Scientist: The starting design is an 84-residue minibinder against the regulatory protein RecX from Shewanella.

The target is: MNHALASLARRDHSRNELKLKLLAKGHNALDIERVLDECEAKGYLNDSRYGASVVRSSVLKGHGAARARQAMIAKGLDKEVIQHNLEGCEVDWYAQARAKALKKFGATKPVDAKDRAKRIRYLAGQGFSFDEIAHALDFDPYDME

The binder is: GPLTLEEFFIMMLQALDEEDVEELERAAKEEPDPKKIRDAILEFVKRTDDHFSDSFYEYSAEEIAKTFRKAIEIMRRKRRRARR

Modelled complex:
């Protein structure tokens, strides 16, 4: 219990993230599960709450939903928790993509097809879908000038 | 609004290097099995927009291959005009 509480006092954790920390310190697996259950019962662990905070952090970084999903996976959150947080968040990913594009490229048009490809790849790398990228860059996919 | 499958392929092809486009174009022209064409395209979809990859299986392999060939022709026609 004391090592779990010390970790949680420093920052929030997913259940799986804290489980792996306690295993690495040599604690017994059955004791770990009991401690994690107690932390959940007391509200010290809450994977849904932690997932929401990861989404908020991703938004502040100017990332899209794919990067937010990757961040939640890296934090040990289950697929169901990740999907619930993404479905339940009130983030306008289209507006987020547009804000990111404006910050990076301004209100300029691509100078050529190579520059257009670079802009698409940049926003895809930031975690935005092609729907969101087309919106963000005001691209008509059929107008490749 | 969400992109159609054709619009998705046009966006994807713009994001790929010419070498990768040529590889996929060759596969689409030479491979007789549309399921193999679909699988080759899916490898690139996962690299560029892995969110769309789950929806990809809602289309038949024949529809995917046909739509992809059309998207390549649209892109190639536009790029030929732009090089004038």
């Amino acid at each position: 219990m004391n090592h779990a509480l010390a970790s949680l006092a420093r920052r929030d954790h997913s259940r799986n993230e804290l489980k792996l920390k306690l295993l690495a310190k040599g604690h017994n697996a059955l004791d770990i599960e009991r401690v994690l259950d107690e932390c959940e019962a007391k509200g010290y662990l809450n994977d849904s709450r932690y997932g929401a905070s990861v989404v908020r952090s991703s938004v502040l970084k100017g990332h899209g939903a794919a990067r937010a999903r990757q961040a939640m996976i890296a934090k040990g959150l289950d697929k169901e928790v990740i999907q619930h947080n993404l479905e339940g968040c009130e983030v306008d990913w289209y507006a987020q993509a547009r804000a990111k594009a404006l910050k990076k490229f301004g209100a300029t048009k691509p100078v050529d097809a190579k520059d257009r490809a670079k802009r698409i790849r940049y926003l895809a790398g930031q975690g935005f879908s092609f729907d969101e990228i087309a919106h963000a860059l005001d691209f008509d996919p059929y107008d490749m000038e | 609004g969400p992109l159609t499958l054709e619009e998705f392929f046009i966006m994807m092809l713009q994001a790929l290097d010419e070498e990768d486009v040529e590889e996929l174009e060759r596969a689409a022209k030479e491979e007789p099995d549309p399921k193999k064409i679909r699988d080759a395209i899916l490898e690139f979809v996962k690299r560029t927009d892995d969110h769309f990859s789950d929806s990809f299986y809602e289309y038949s392999a024949e529809e995917i291959a046909k739509t992809f060939r059309k998207a390549i022709e649209i892109m190639r026609r536009k790029r030929r005009r732009a090089r004038r």

How does it sit?

Colleague: The structures are modeled, so every effect on binding is a prediction, not a measurement. The binder's first helix lays M11 against target I120, F130, I133, A134 and P141, with I10 beside target P141 and Y142. Binder loop residues L3 and D49 also meet target F130, while helix 5 reaches target Y142 and M144.

Scientist: Is predicted binding lower or higher after changing the binder's P to H at position 2 and L to Y at position 3?

Colleague: Far lower, with no reliable pose. P2 only grazes the target, whereas L3 rests on target F130 and D131. Tyrosine may fit poorly there, but neither substitution is isolated.

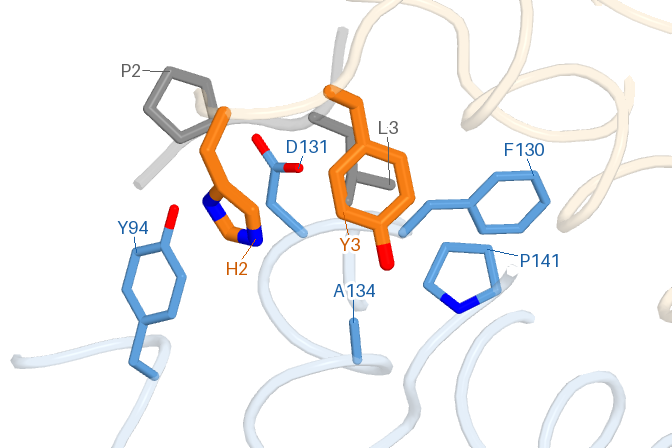
P to H at 2 and L to Y at 3 near target F130 and D131, with old side chains gray, new ones orange and target residues blue. The close-ups each come from a single predicted structure, whose polar contacts are dashed; the description keeps to bonds found in a majority of the models.

Scientist: Does M to L at position 11 push expected affinity up or down?

Colleague: Sharply down. The binder's placement becomes uncertain. Flexible methionine probably follows the hydrophobic surface around target I120 and F130 in a way branched leucine cannot.

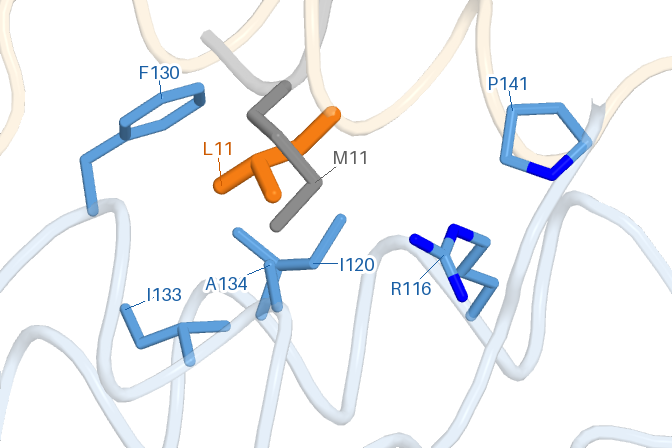
M to L at 11, near target I120, F130 and I133.

Scientist: Do M to W at position 11 and Q to W at position 14 leave predicted affinity intact?

Colleague: No, it drops, and no clear pose emerges. Both helix 1 residues originally touch target I120, where two bulky rings may be too much.

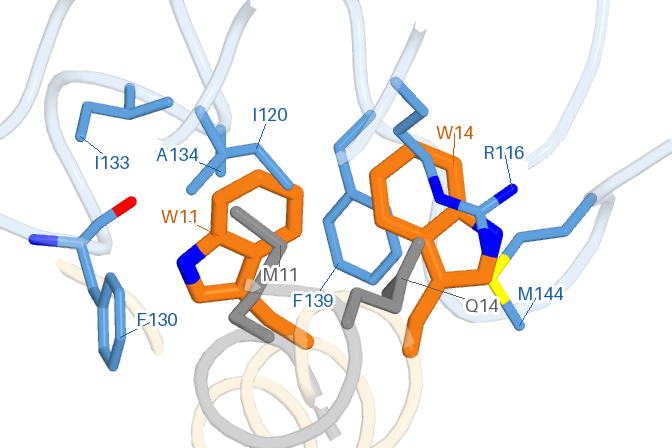
M to W at 11 and Q to W at 14, near target I120 and M144.

Scientist: Is modeled binding lower or higher after I to N at position 10 and D to P at position 49?

Colleague: Much lower, without a dependable pose. Asparagine puts a polar group where I10 meets target P141 and Y142, and proline cannot reproduce D49's hydrogen bond to the target F130 backbone. Either could matter.

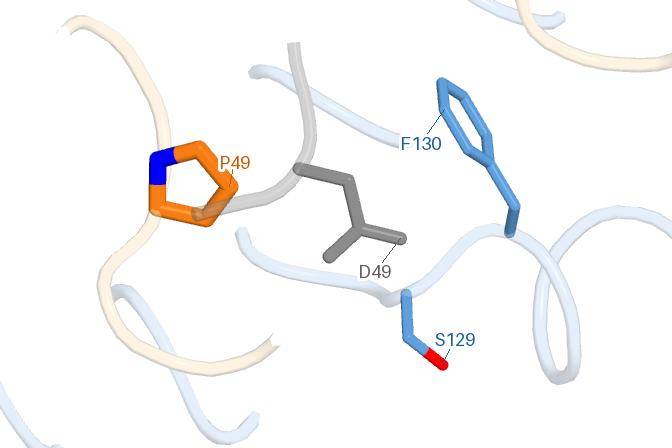
D to P at 49, overlaid on the earlier pose, near target S129 and F130.

Scientist: Which way does I to L at position 10 push predicted affinity?

Colleague: Up, making this the current lead. Leucine keeps target P141 and Y142 and adds M144, perhaps because branching farther from the backbone suits this patch.

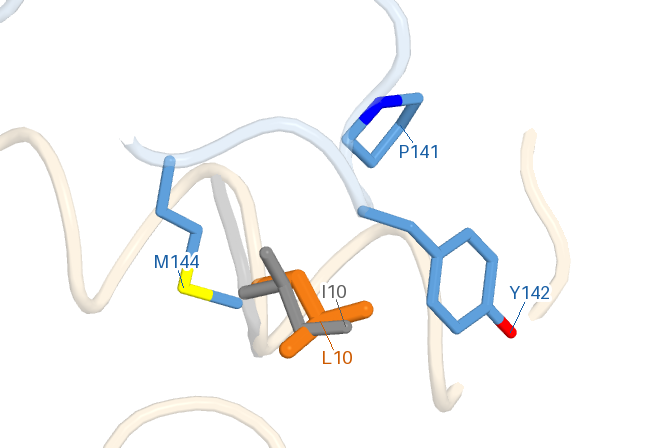
I to L at 10, near target P141, Y142 and M144.

Scientist: Does the lead's computed affinity survive L to I at position 10 with T to H at position 48?

Colleague: No, it falls steeply, and the pose is uncertain. The starting design docks with isoleucine, so histidine probably adds harm where helix 3's T48 meets target F130.

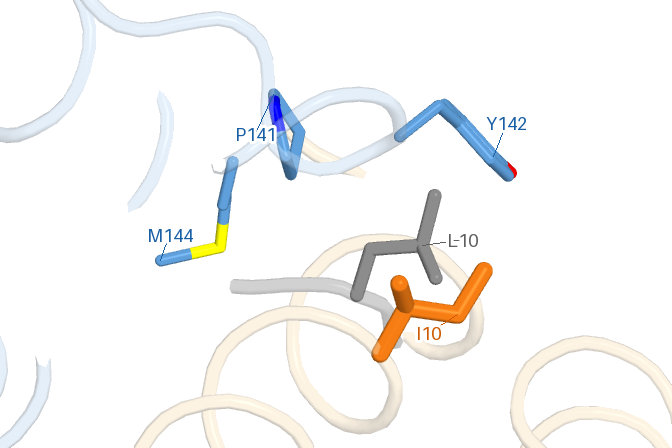
L to I at 10, near target P141, Y142 and M144.

Scientist: Is predicted binding lower or higher with P to I at position 2 and K to W at position 78?

Colleague: Far lower, with no trustworthy placement. In the lead, P2 and helix 5's K78 only brush the target, so contacts don't explain the loss.

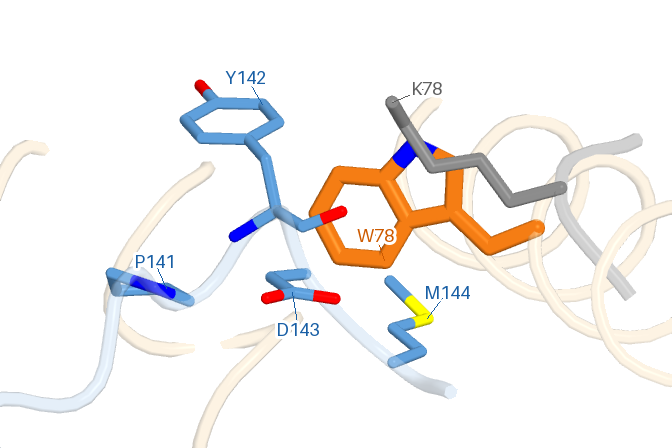
K to W at 78, overlaid on the earlier pose, near target Y142 and M144.

Scientist: What about D to L at position 49 with M to F at position 75: expected affinity up or down?

Colleague: Up, and both join the current lead. L49 still touches target F130 without aspartate's hydrogen bond, though binder T48 loses that contact. On helix 5, F75 keeps target M144. Either could improve hydrophobic packing.

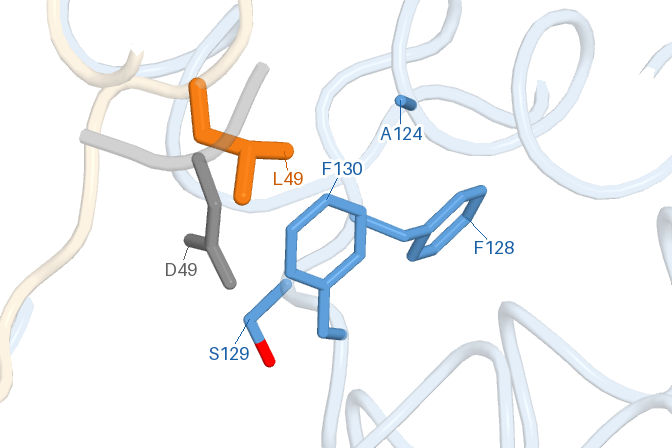
D to L at 49, near target S129 and F130.

Scientist: Is predicted affinity intact after L to N at position 3 and E to N at position 6?

Colleague: No, it drops greatly. N3 gives up target F130, D131 and A134. On helix 1, N6 retains the hydrogen bond to target Y142 but loses the packing. Binder H51 gains target A66, apparently too little to compensate.

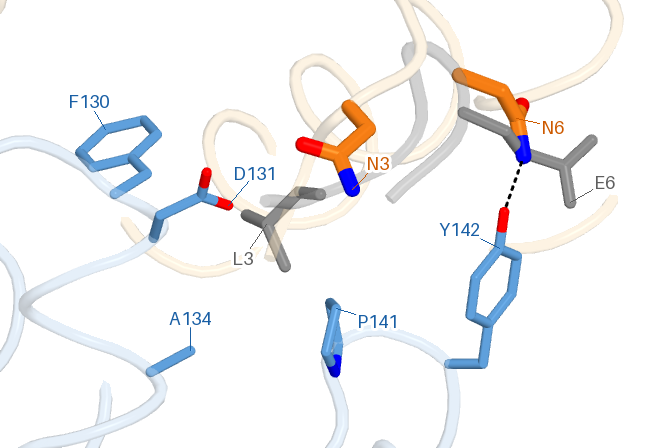
L to N at 3 and E to N at 6, near target F130, D131 and Y142.

Scientist: Is modeled binding lower or higher after L to V at position 10 and F to H at position 52?

Colleague: Lower. Shorter valine scarcely reaches target P141, Y142 and M144. That seems the likelier cause, since loop position 52 has no stable contact either way.

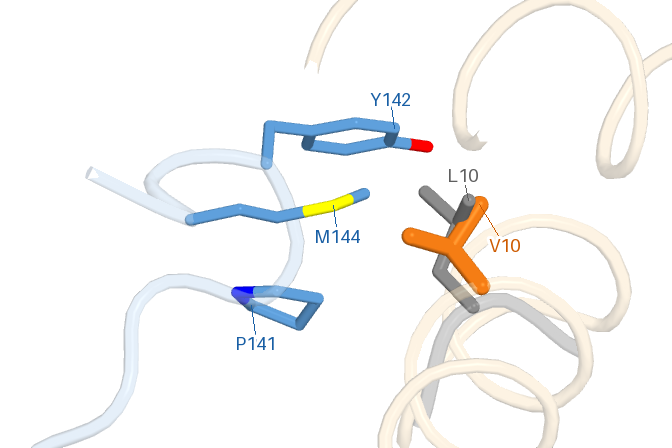
L to V at 10, near target P141, Y142 and M144.

Scientist: Do G to S at position 1 and E to Q at position 6 push predicted affinity up or down?

Colleague: Neither direction, it seems, so the lead stays. S1 loses only glancing contacts. Q6 keeps the hydrogen bond to target Y142, and the packing lost there, and between binder M11 and target P141, appears tolerable.

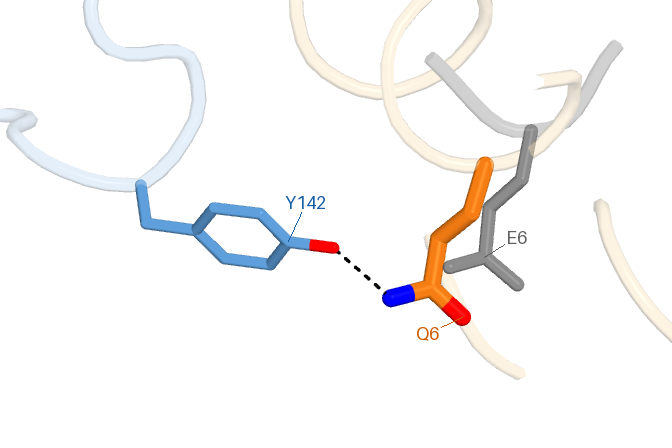
E to Q at 6, near target Y142.

Scientist: Does L to N at position 3 alone leave expected affinity intact?

Colleague: No, it plunges. The packing on target F130, D131 and A134 disappears, along with the backbone hydrogen bond to D131. This round isolates the substitution and suggests that leucine anchors the loop.

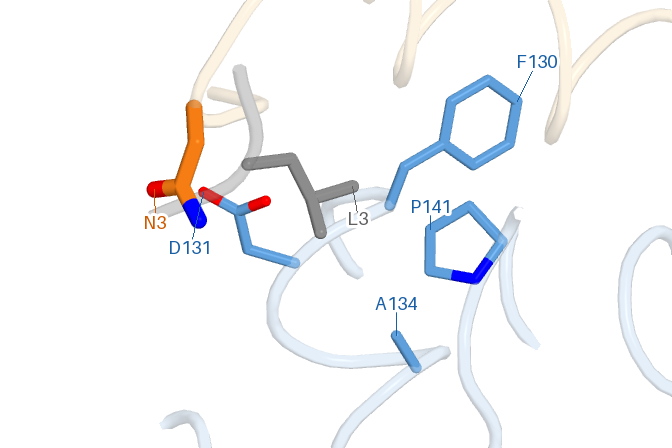
L to N at 3, near target F130, D131 and A134.

Scientist: Is predicted binding lower or higher after L to V at position 3 and A to D at position 82?

Colleague: Lower. Valine holds target D131 but misses F130 and A134, while D82 on helix 5 brings negative charge near target E145. Both short reach and repulsion may contribute.

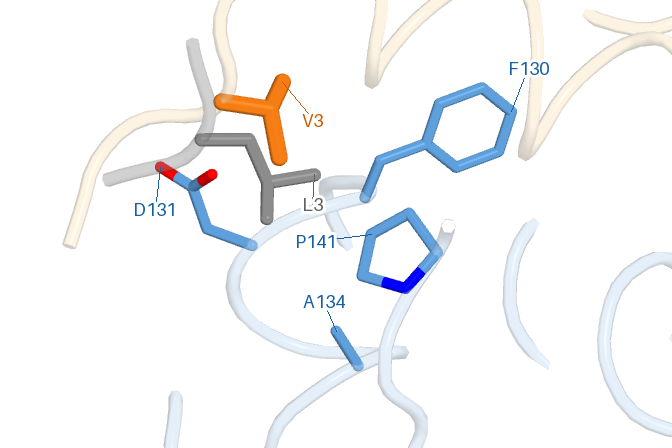
L to V at 3, near target F130, D131 and A134.

Scientist: Where do F to S at position 8 and D to L at position 50 send computed affinity?

Colleague: Far up, and both enter the current lead. On helix 1, S8 largely withdraws from target F130, while L50 settles against it in place of binder L49; D50 only grazed target Q70. Neighboring H51 gains target A66 and A124, including a hydrogen bond to A124's backbone. Removing the ring may make room for the loop, but the effects aren't separated.

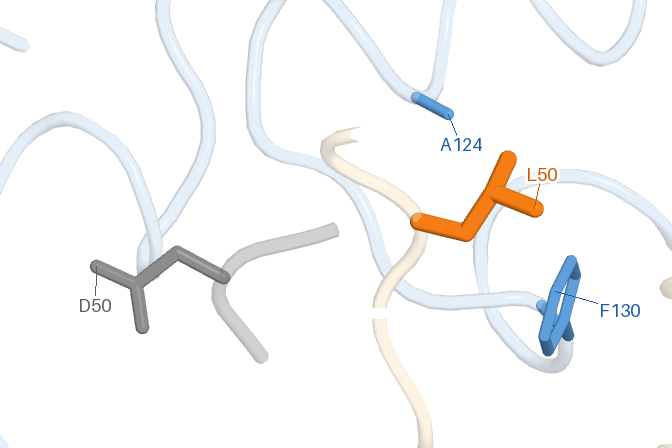
D to L at 50, with the old binder overlaid on the new pose, near target A124 and F130.

Scientist: Do L to F at position 10 and H to Y at position 51 preserve predicted affinity?

Colleague: No, it drops. F10 keeps leucine's partners, but binder E6 and I74 lose packing on target Y142. Y51 gives up target A124 and hydrogen-bonds to target Q70. Despite new hydrogen bonds elsewhere too, the larger rings may disturb the fit.

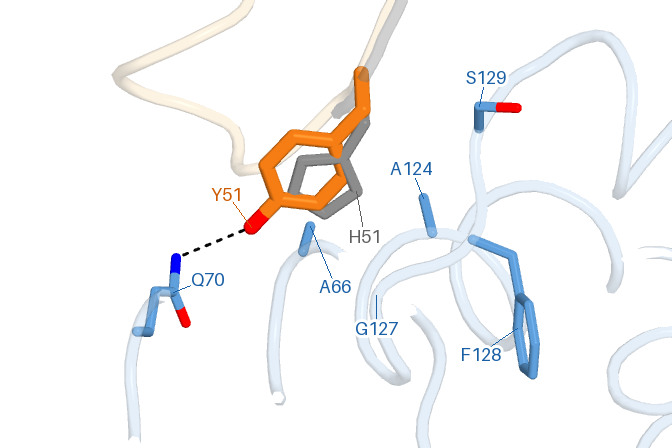
H to Y at 51, near target A66, Q70 and A124.

Scientist: Is modeled binding lower or higher after H to T at position 51?

Colleague: Lower. Threonine keeps target S129 and the backbone pairing with F130, but loses target A66, A124, G127 and F128. It is probably too short to span that surface.

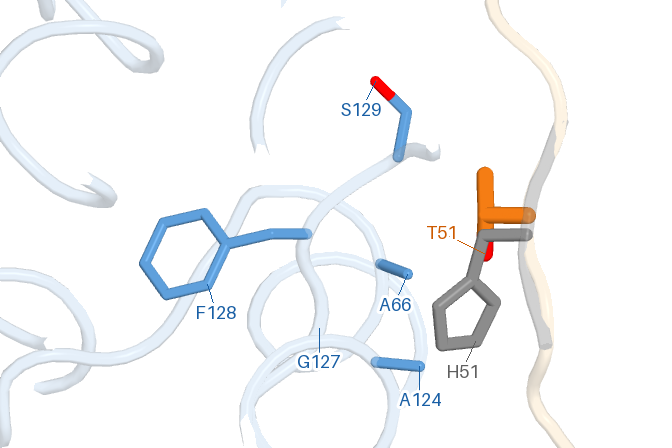
H to T at 51, near target A66, A124 and S129.

Scientist: Do F to V at position 44 and I to L at position 74 move predicted affinity up or down?

Colleague: Neither, apparently, so the lead stays. Position 44 on helix 3 has no stable target contact either way. On helix 5, L74 loosens against target Y142, perhaps offset by binder R79 hydrogen-bonding to the target M144 backbone.

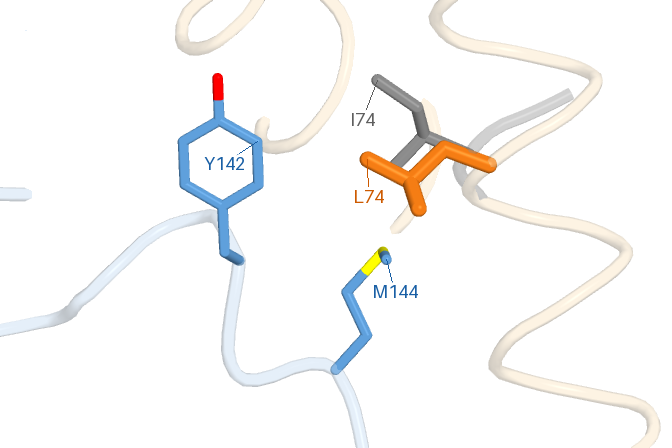
I to L at 74, near target Y142 and M144.

Scientist: Which design ranks best overall?

Colleague: The one carrying S8, L10, L49, L50 and F75, predicted to bind far better than the start, with a confidently modeled interface: GPLTLEESFLMMLQALDEEDVEELERAAKEEPDPKKIRDAILEFVKRTLLHFSDSFYEYSAEEIAKTFRKAIEIFRRKRRRARR

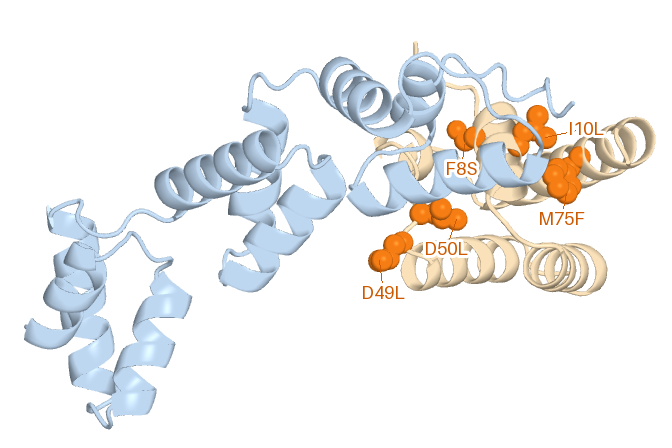
The final complex, with the target pale blue, the binder pale orange and side chains that differ from the start as orange spheres.

Scientist: So what does this target want from a binder?

Colleague: The predictions favor closely fitted hydrophobic side chains on two patches. Around target F130, they favor binder leucine at 3, flexible methionine at 11, and leucine at 50 paired with serine at 8. Histidine at 51 adds reach and a hydrogen bond to the target A124 backbone. Along target P141, Y142 and M144, they favor binder leucine at 10, supported by a hydrogen-bonding residue at 6 and phenylalanine at 75, whose gain appears only together with leucine at 49.

They disfavor asparagine at 3, leucine at 11 and threonine at 51. Paired substitutions also caution, less firmly, against valine at 3 or 10, larger rings at 3, 10, 11 or 51, and negative charge beside target E145.